User: The target is a bacterial LysR family transcriptional regulator.

Target sequence: MDVDLTRLRYFVAVAEELHFARAAERLRISPSPLSRQIKLLESQFGAELFERNYHEVRLTALGRTLLPHARAMLEAVEAFRSAAAKATDERLEGTEGTVAAPARDAGRYR

Starting binder: MTDEELIEMLEGSVDFFASKIDGGEKIFKFALALLRSSLLLAYLKAKSEKLREKVRELIEFYKSVVEDGGGKKGYEELIKKAREVIKELR

Co-folded model of the target and the binder:
């Protein structure tokens, strides 16, 4: 898969915090794996998403461009999950009326 | 998303495309496609009529450049136009 949803979440966290350690804390992972995953994403695009110096992290032109795209994709994934969950709940609710009390003896229904 | 965030995205897409206009074909095509995608996203998400109208203008200019076969001169004009529009939106 060319683009990983987990890497998109990591990118968004770093872009919003502009600080790798704070982003890692927010994501509940160590800073080193986070930095590695960002570098892998940058390699996939063939360009950097962040500029780093000793004192600050900034988005590159590509990073500024991709942030709204990444947010839109993650929002769409969540909308998809919500729709799927609603459809599943409606099916289970429809079958709850047919799943009566546990069977007695040989029967499964009362 | 705010209109300000969309304008920042557009500026980023224009700057990235400009930086790759003399790049290899693969990265150039990616940058051009990203510019197109960013224009469409901005159009769809724009909250103010001013932003939506200006983005539509840029989309039409983008299309005219591509339909004329592009060329470096055409893309340079697109970059100039986009930067002028972005400045007006700020």
């Amino acid at each position: 898969m060319d683009v990983d949803l987990t890497r998109l979440r990591y990118f968004v966290a770093v872009a919003e915090e502009l600080h790798f350690a704070r982003a890692a804390e927010r994501l509940r992972i160590s800073p080193s794996p986070l930095s590695r995953q960002i570098k892998l994403l940058e390699s996939q695009f063939g360009a950097e998403l962040f500029e780093r110096n000793y004192h600050e992290v900034r988005l590159t032109a590509l990073g500024r461009t991709l942030l709204p795209h990444a947010r839109a994709m993650l929002e769409a994934v969540e909308a998809f999950r919500s729709a799927a969950a609603k459809a599943t709940d409606e099916r289970l609710e429809g079958t709850e009326g047919t799943v009566a009390a546990p069977a007695r003896d040989a029967g499964r229904y009362r | 998303m705010t209109d300000e965030e969309l304008i920042e995205m557009l500026e980023g897409s224009v700057d990235f495309f400009a930086s790759k206009i003399d790049g290899g074909e693969k990265i150039f095509k990616f940058a051009l496609a990203l510019l197109r995608s960013s224009l469409l996203l901005a159009y769809l998400k724009a909250k103010s009529e001013k932003l939506r109208e200006k983005v539509r203008e840029l989309i039409e200019f983008y299309k005219s450049v591509v339909e004329d076969g592009g060329g470096k001169k055409g893309y340079e004009e697109l970059i100039k136009k986009a930067r002028e529009v972005i400045k007006e939106l700020r």

Reply: Every structure and binding outcome here is a prediction from a modeled interface, not a measurement.

User: Could methionine in place of Phe16, with alanine in place of Ser37, cost the binder some of its grip?

Reply: Yes, the predicted grip loosens. Phe16, on the binder's first helix, rests against the target's Ala47, Ala61 and Leu62, while Ser37, on the second, grazes the target's His69. The variant has no reliable placement, and neither substitution can be singled out.

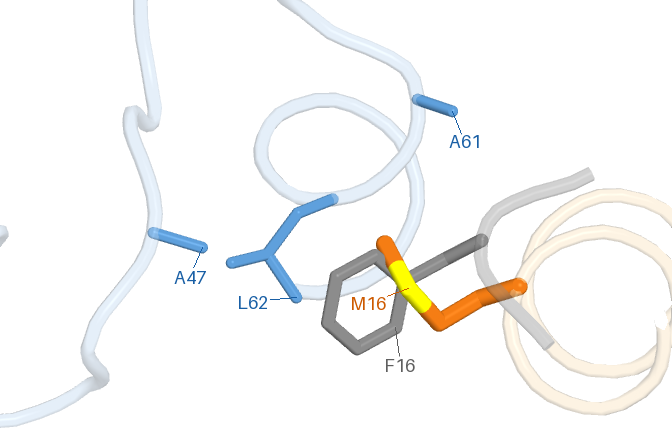
Methionine in place of Phe16 beside the target's Ala47, Ala61 and Leu62, with the old side chain gray, the new one orange and target residues blue. Each close-up shows one of several predicted models, with close polar atoms joined by dashes; the text goes by what most predictions agree on, which may be fewer bonds.

User: Is glutamine in place of Gly12 tolerated without loss of affinity?

Reply: No, predicted affinity is lost. The backbone of Gly12, in the first helix, hydrogen-bonds to the target's Thr65. With glutamine the binding position becomes uncertain, perhaps because a long side chain cannot fit so close to the target.

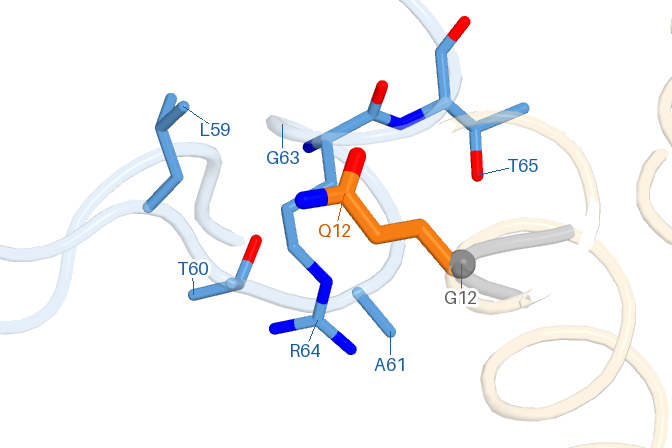
Glutamine in place of Gly12, overlaid on the earlier pose near the target's Ala61, Arg64 and Thr65.

User: Is the variant with alanine in place of Gly12 going to bind worse?

Reply: No, it is predicted to bind better, and becomes the incumbent. Ala12 keeps the backbone hydrogen bond and nestles against the target's Arg64 and Thr65, although the binder's Asp15 loses its salt bridge to Arg64. A methyl group probably fills a small gap, and alanine also favors helices more than glycine does.

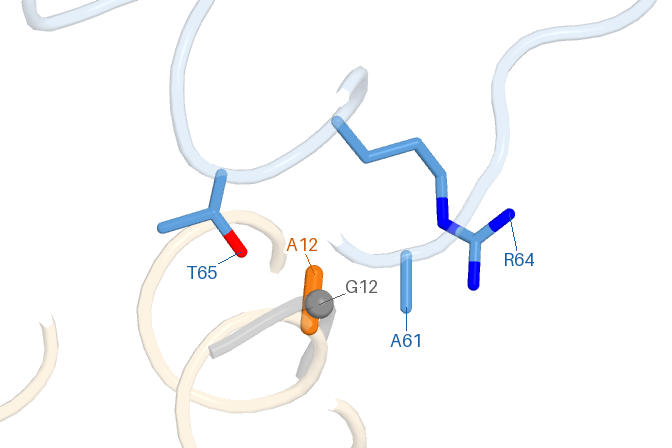
Alanine in place of Gly12, with the target's Ala61, Arg64 and Thr65.

User: Could serine in place of Phe16 weaken the hold?

Reply: Yes, the modeled hold weakens greatly, and no dependable pose emerges. A small polar side chain presumably cannot cover the target's nonpolar Ala47, Ala61 and Leu62 as the ring does.

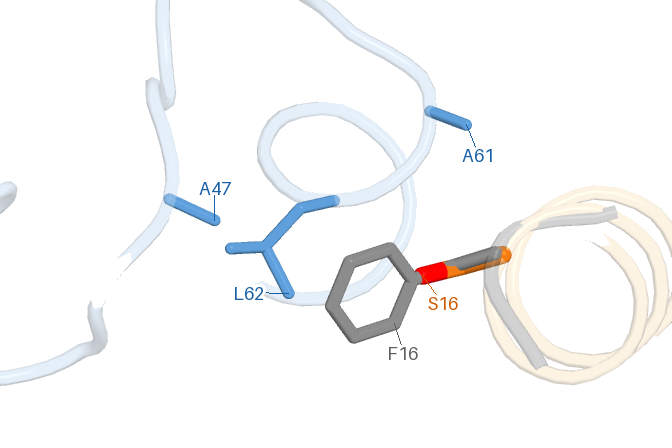
Serine in place of Phe16, with the target's Ala47, Ala61 and Leu62.

User: Is methionine in place of Leu34 tolerated?

Reply: No, computed affinity falls. Leu34, on the second helix, lies against the target's Thr65 and Leu66. Methionine keeps both and also reaches His69, so the contacts don't explain the decline. Leucine's branched, less flexible shape may simply fit better.

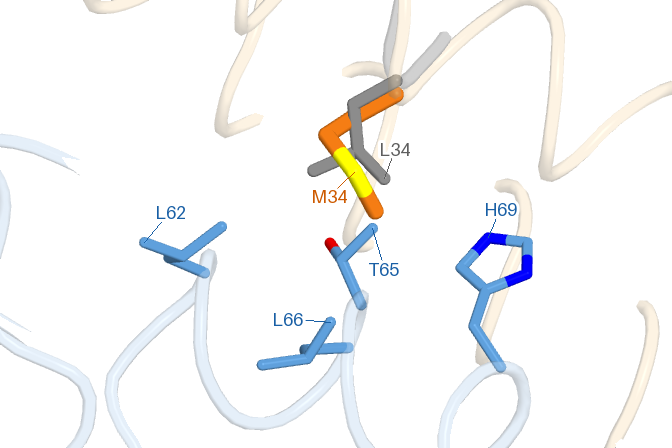
Methionine in place of Leu34, with the target's Leu62, Thr65, Leu66 and His69.

User: Will binding be worse with alanine in place of Ser13 and histidine in place of Ala18?

Reply: No, predicted binding is better, and this pair joins the incumbent. Both sit in the first helix. Like serine, Ala13 touches the target's Thr65 and hydrogen-bonds to it through the backbone, so the hydroxyl seems dispensable. Position 18 stays clear of the target either way. The contacts reveal no cause, and neither substitution can take the credit alone.

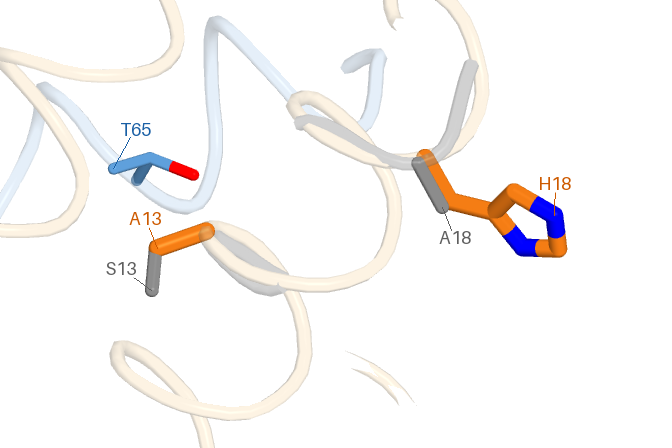
Alanine in place of Ser13 and histidine in place of Ala18, with the target's Thr65.

User: Could serine in place of Ala33, with threonine in place of Ser38, cost some grip?

Reply: Yes, the computed grip slackens. In the second helix, neither residue at 33 engages the target, and Thr38 keeps serine's hydrogen bond to the target's His69. The binder's Met9 loses touch with the target's Thr65. Both newcomers favor helices less than their predecessors, which may matter, but their effects cannot be separated.

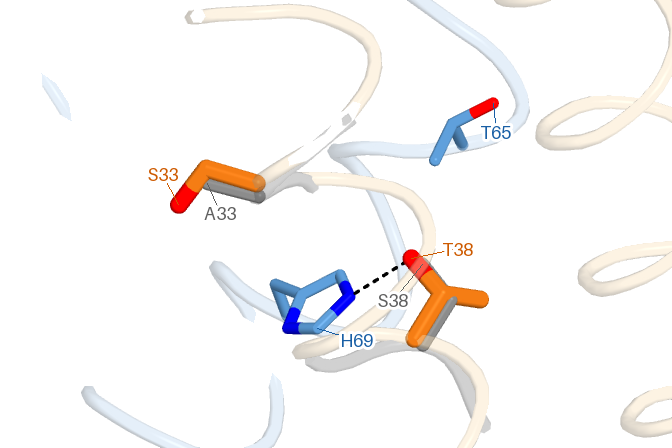
Threonine in place of Ser38 and serine in place of Ala33, with the target's Thr65 and His69.

User: Does affinity survive serine in place of Val14?

Reply: No, predicted affinity drops. Neither side chain at this first-helix position makes lasting contact with the target. Valine may instead support the binder's own fold through hydrophobic packing.

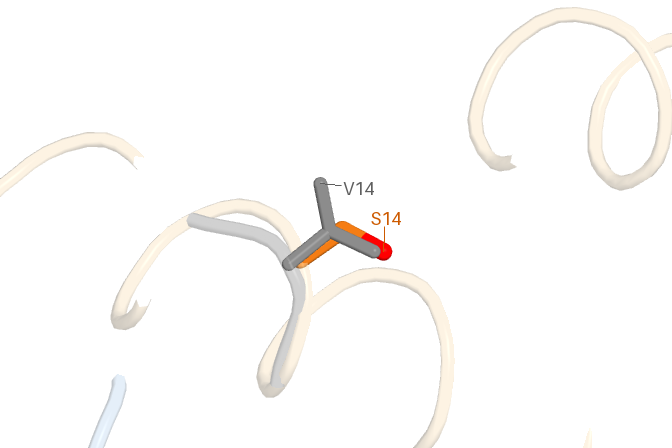
Serine in place of Val14, with no target residue near enough to draw.

User: Is the variant with tyrosine in place of Phe16 going to bind worse?

Reply: Yes, far worse in the prediction. Tyrosine still meets the target's Leu62 but loses Ala47 and Ala61, and a new salt bridge from the binder's Lys45 to the target's Glu75 does not compensate. The added hydroxyl is probably too bulky or too polar for this patch.

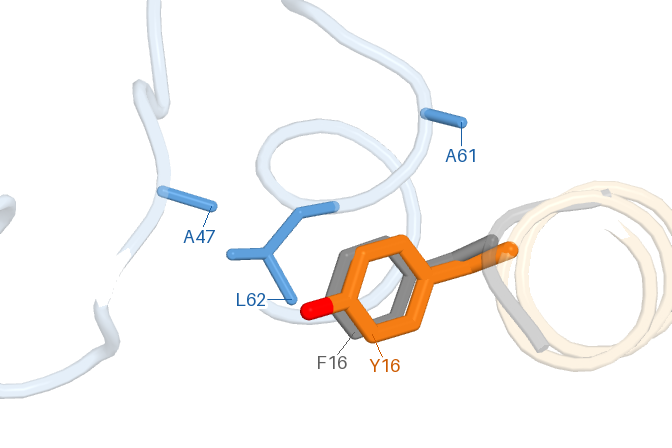
Tyrosine in place of Phe16, with the target's Ala47, Ala61 and Leu62.

User: Could tyrosine in place of Leu34 loosen the grip?

Reply: Yes, the predicted grip loosens sharply, and the binder finds no convincing placement. The space leucine occupies against the target's Thr65 and Leu66 likely cannot take a rigid ring.

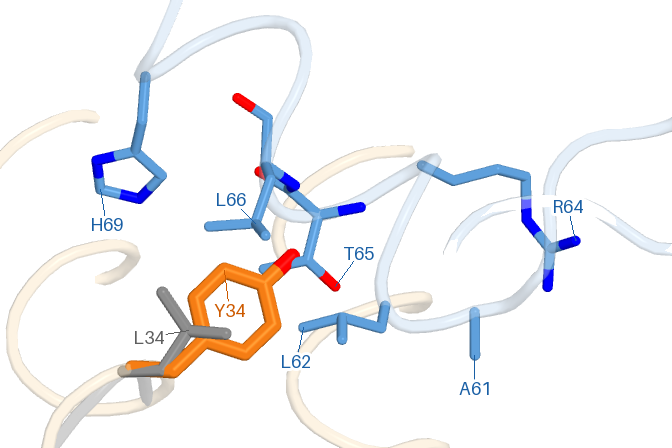
Tyrosine in place of Leu34, overlaid on the earlier pose near the target's Leu62, Thr65, Leu66 and His69.

User: Is serine in place of Ala12 tolerated together with phenylalanine in place of Leu34?

Reply: No, much of the predicted affinity is lost. In the incumbent, Ala12 fits against the target's Ala61, Arg64 and Thr65, and Leu34 against Thr65 and Leu66; the variant's pose is unresolved. Crowding by the ring would echo the tyrosine result, but serine may contribute too.

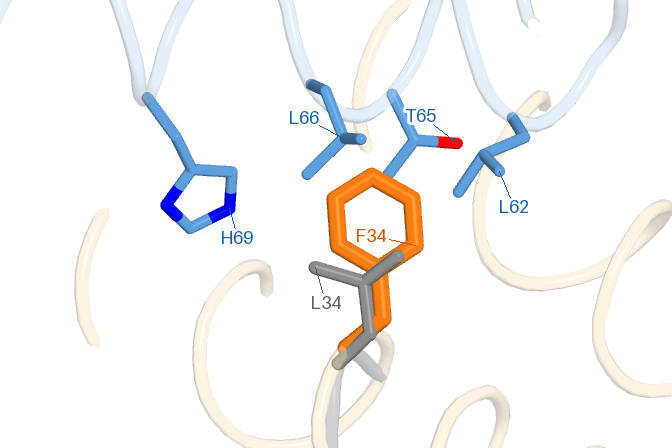
Phenylalanine in place of Leu34, overlaid on the earlier pose near the target's Leu62, Thr65, Leu66 and His69.

User: Will aspartate in place of Ala12 make binding worse?

Reply: Yes, modeled binding is far worse. Aspartate keeps the backbone hydrogen bond and contacts with the target's Arg64 and Thr65, even forming a salt bridge to Arg64, but loses Ala61. Elsewhere, the binder's Ile27 gains contact with the target's Gly46, while Met9 leaves Thr65. Squeezing a larger, charged group into this spot probably costs more than the bridge returns.

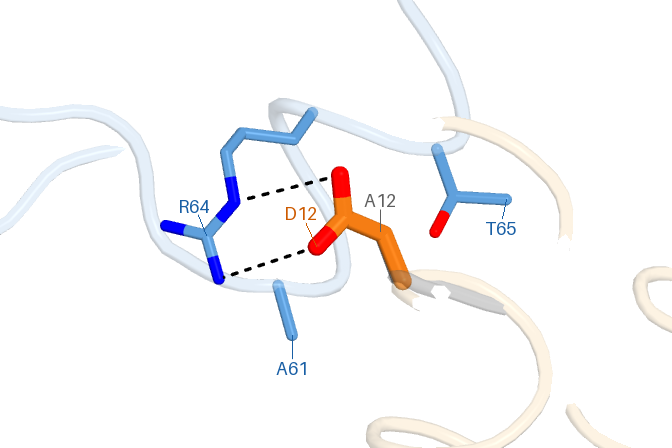
Aspartate in place of Ala12, with the target's Ala61, Arg64 and Thr65.

User: Could methionine in place of Leu41 cost some grip?

Reply: No, the predicted grip tightens greatly, and this variant becomes the incumbent. Met41, on the second helix, meets the target's Pro68 and His69 just as leucine does, so the contacts don't account for the gain. Its flexible chain may mold better to those rings. The binder's Met9 parts from the target's Thr65 here too, suggesting that contact is expendable.

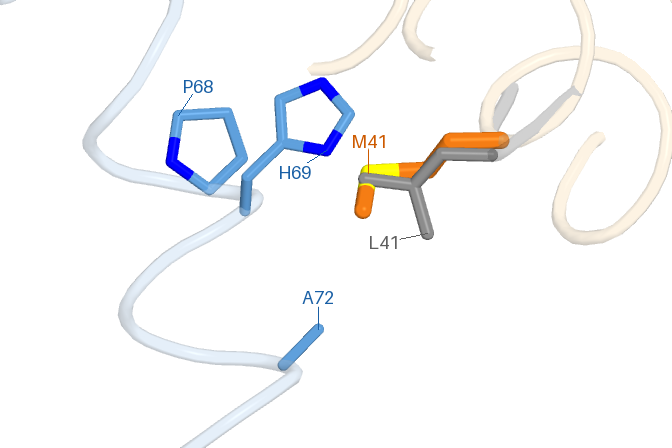
Methionine in place of Leu41, with the target's Pro68, His69 and Ala72.

User: Is glutamate in place of Asp15 tolerated?

Reply: Yes, with predicted affinity about unchanged, so the incumbent keeps aspartate. Asp15, on the first helix, only skims the target's Ala61 and Arg64. The longer glutamate leans on Ala61 and forms a salt bridge to Arg64, but competition from water may leave little net benefit.

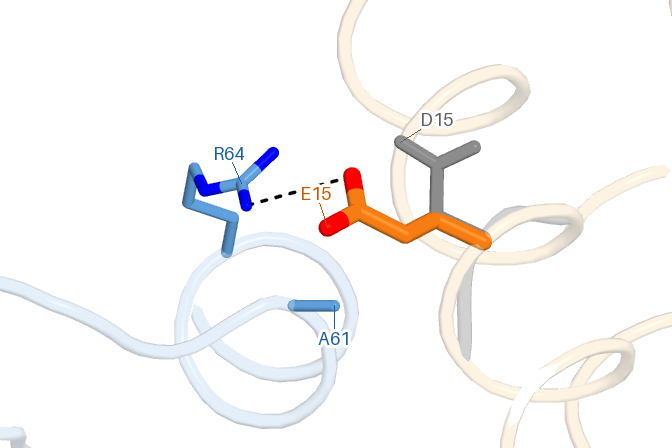
Glutamate in place of Asp15, with the target's Ala61 and Arg64.

User: Is the variant with glutamine in place of Ile27 and tyrosine in place of Phe28 going to bind worse?

Reply: Yes, it is expected to bind worse. Ile27, on the second helix, brushes the target's Phe45, Gly46 and Ala47, and glutamine gives that up. Neither ring at 28 engages the target. Lost nonpolar contact or disturbed packing within the binder could be responsible, and this trial cannot distinguish them.

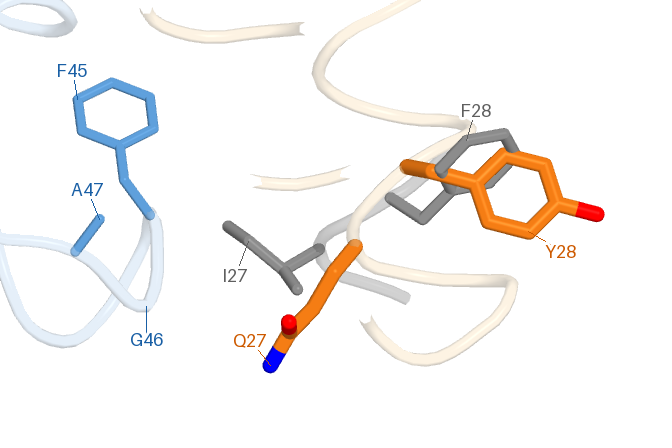
Glutamine in place of Ile27 and tyrosine in place of Phe28, with the target's Phe45, Gly46 and Ala47.

User: Could alanine in place of Ser37, on its own, weaken the hold?

Reply: Yes, the computed hold weakens. Both residues only graze the target's His69, so the contacts offer no explanation. This substitution may therefore have contributed to the first trial's decline.

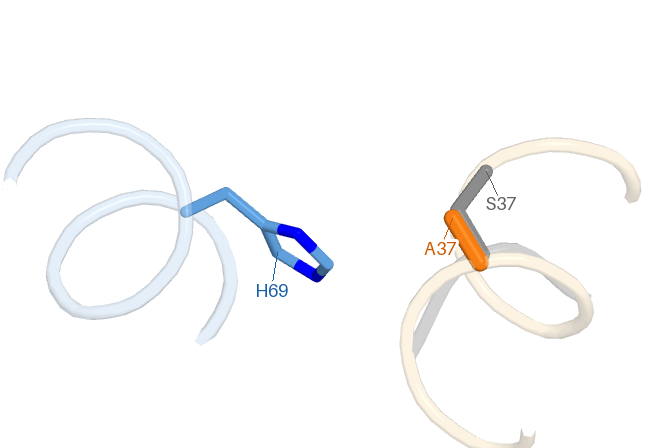
Alanine in place of Ser37, with the target's His69.

User: Which design comes out best overall?

Reply: The one carrying Ala12, Ala13, His18 and Met41, which has a confidently modeled interface and is predicted to bind far better than the start.

Final binder: MTDEELIEMLEAAVDFFHSKIDGGEKIFKFALALLRSSLLMAYLKAKSEKLREKVRELIEFYKSVVEDGGGKKGYEELIKKAREVIKELR

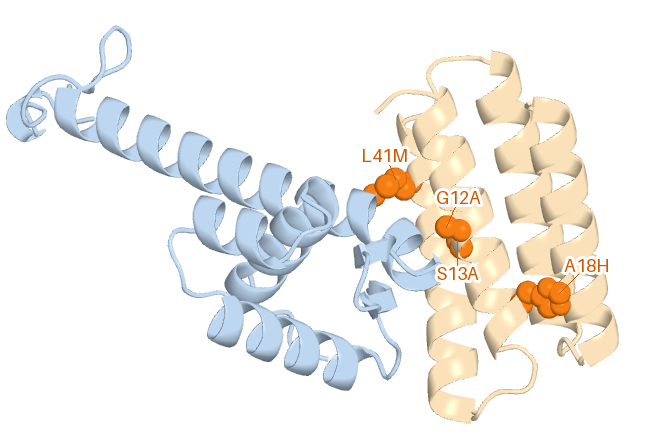
The whole final complex, with the target pale blue, the binder pale orange and the side chains that differ from the start as orange spheres.

User: What does this target want from a binder?

Reply: The predictions favor a close, largely nonpolar fit. On the binder's first helix, that means alanine at 12, small residues at 12 and 13 whose backbones hydrogen-bond to the target's Thr65, and phenylalanine at 16 over Ala47, Ala61 and Leu62. On the second, they favor leucine at 34 against the target's Thr65 and Leu66, and methionine at 41 against Pro68 and His69.

The binder's Phe30 covers the target's Phe45 and Leu62, and its Met1 and Met9 touch Pro68, though none of these is varied. Ser38 supplies a hydrogen bond to the target's His69. The binder's Val14 and Ser37 are worth keeping despite little or no contact.

The predictions argue against long or charged side chains at binder position 12, hydroxyl-bearing ones at 16, and aromatic rings or methionine at 34. Salt bridges to the target's Arg64 bring no evident gain, so a snug fit appears to matter more than added charge pairs.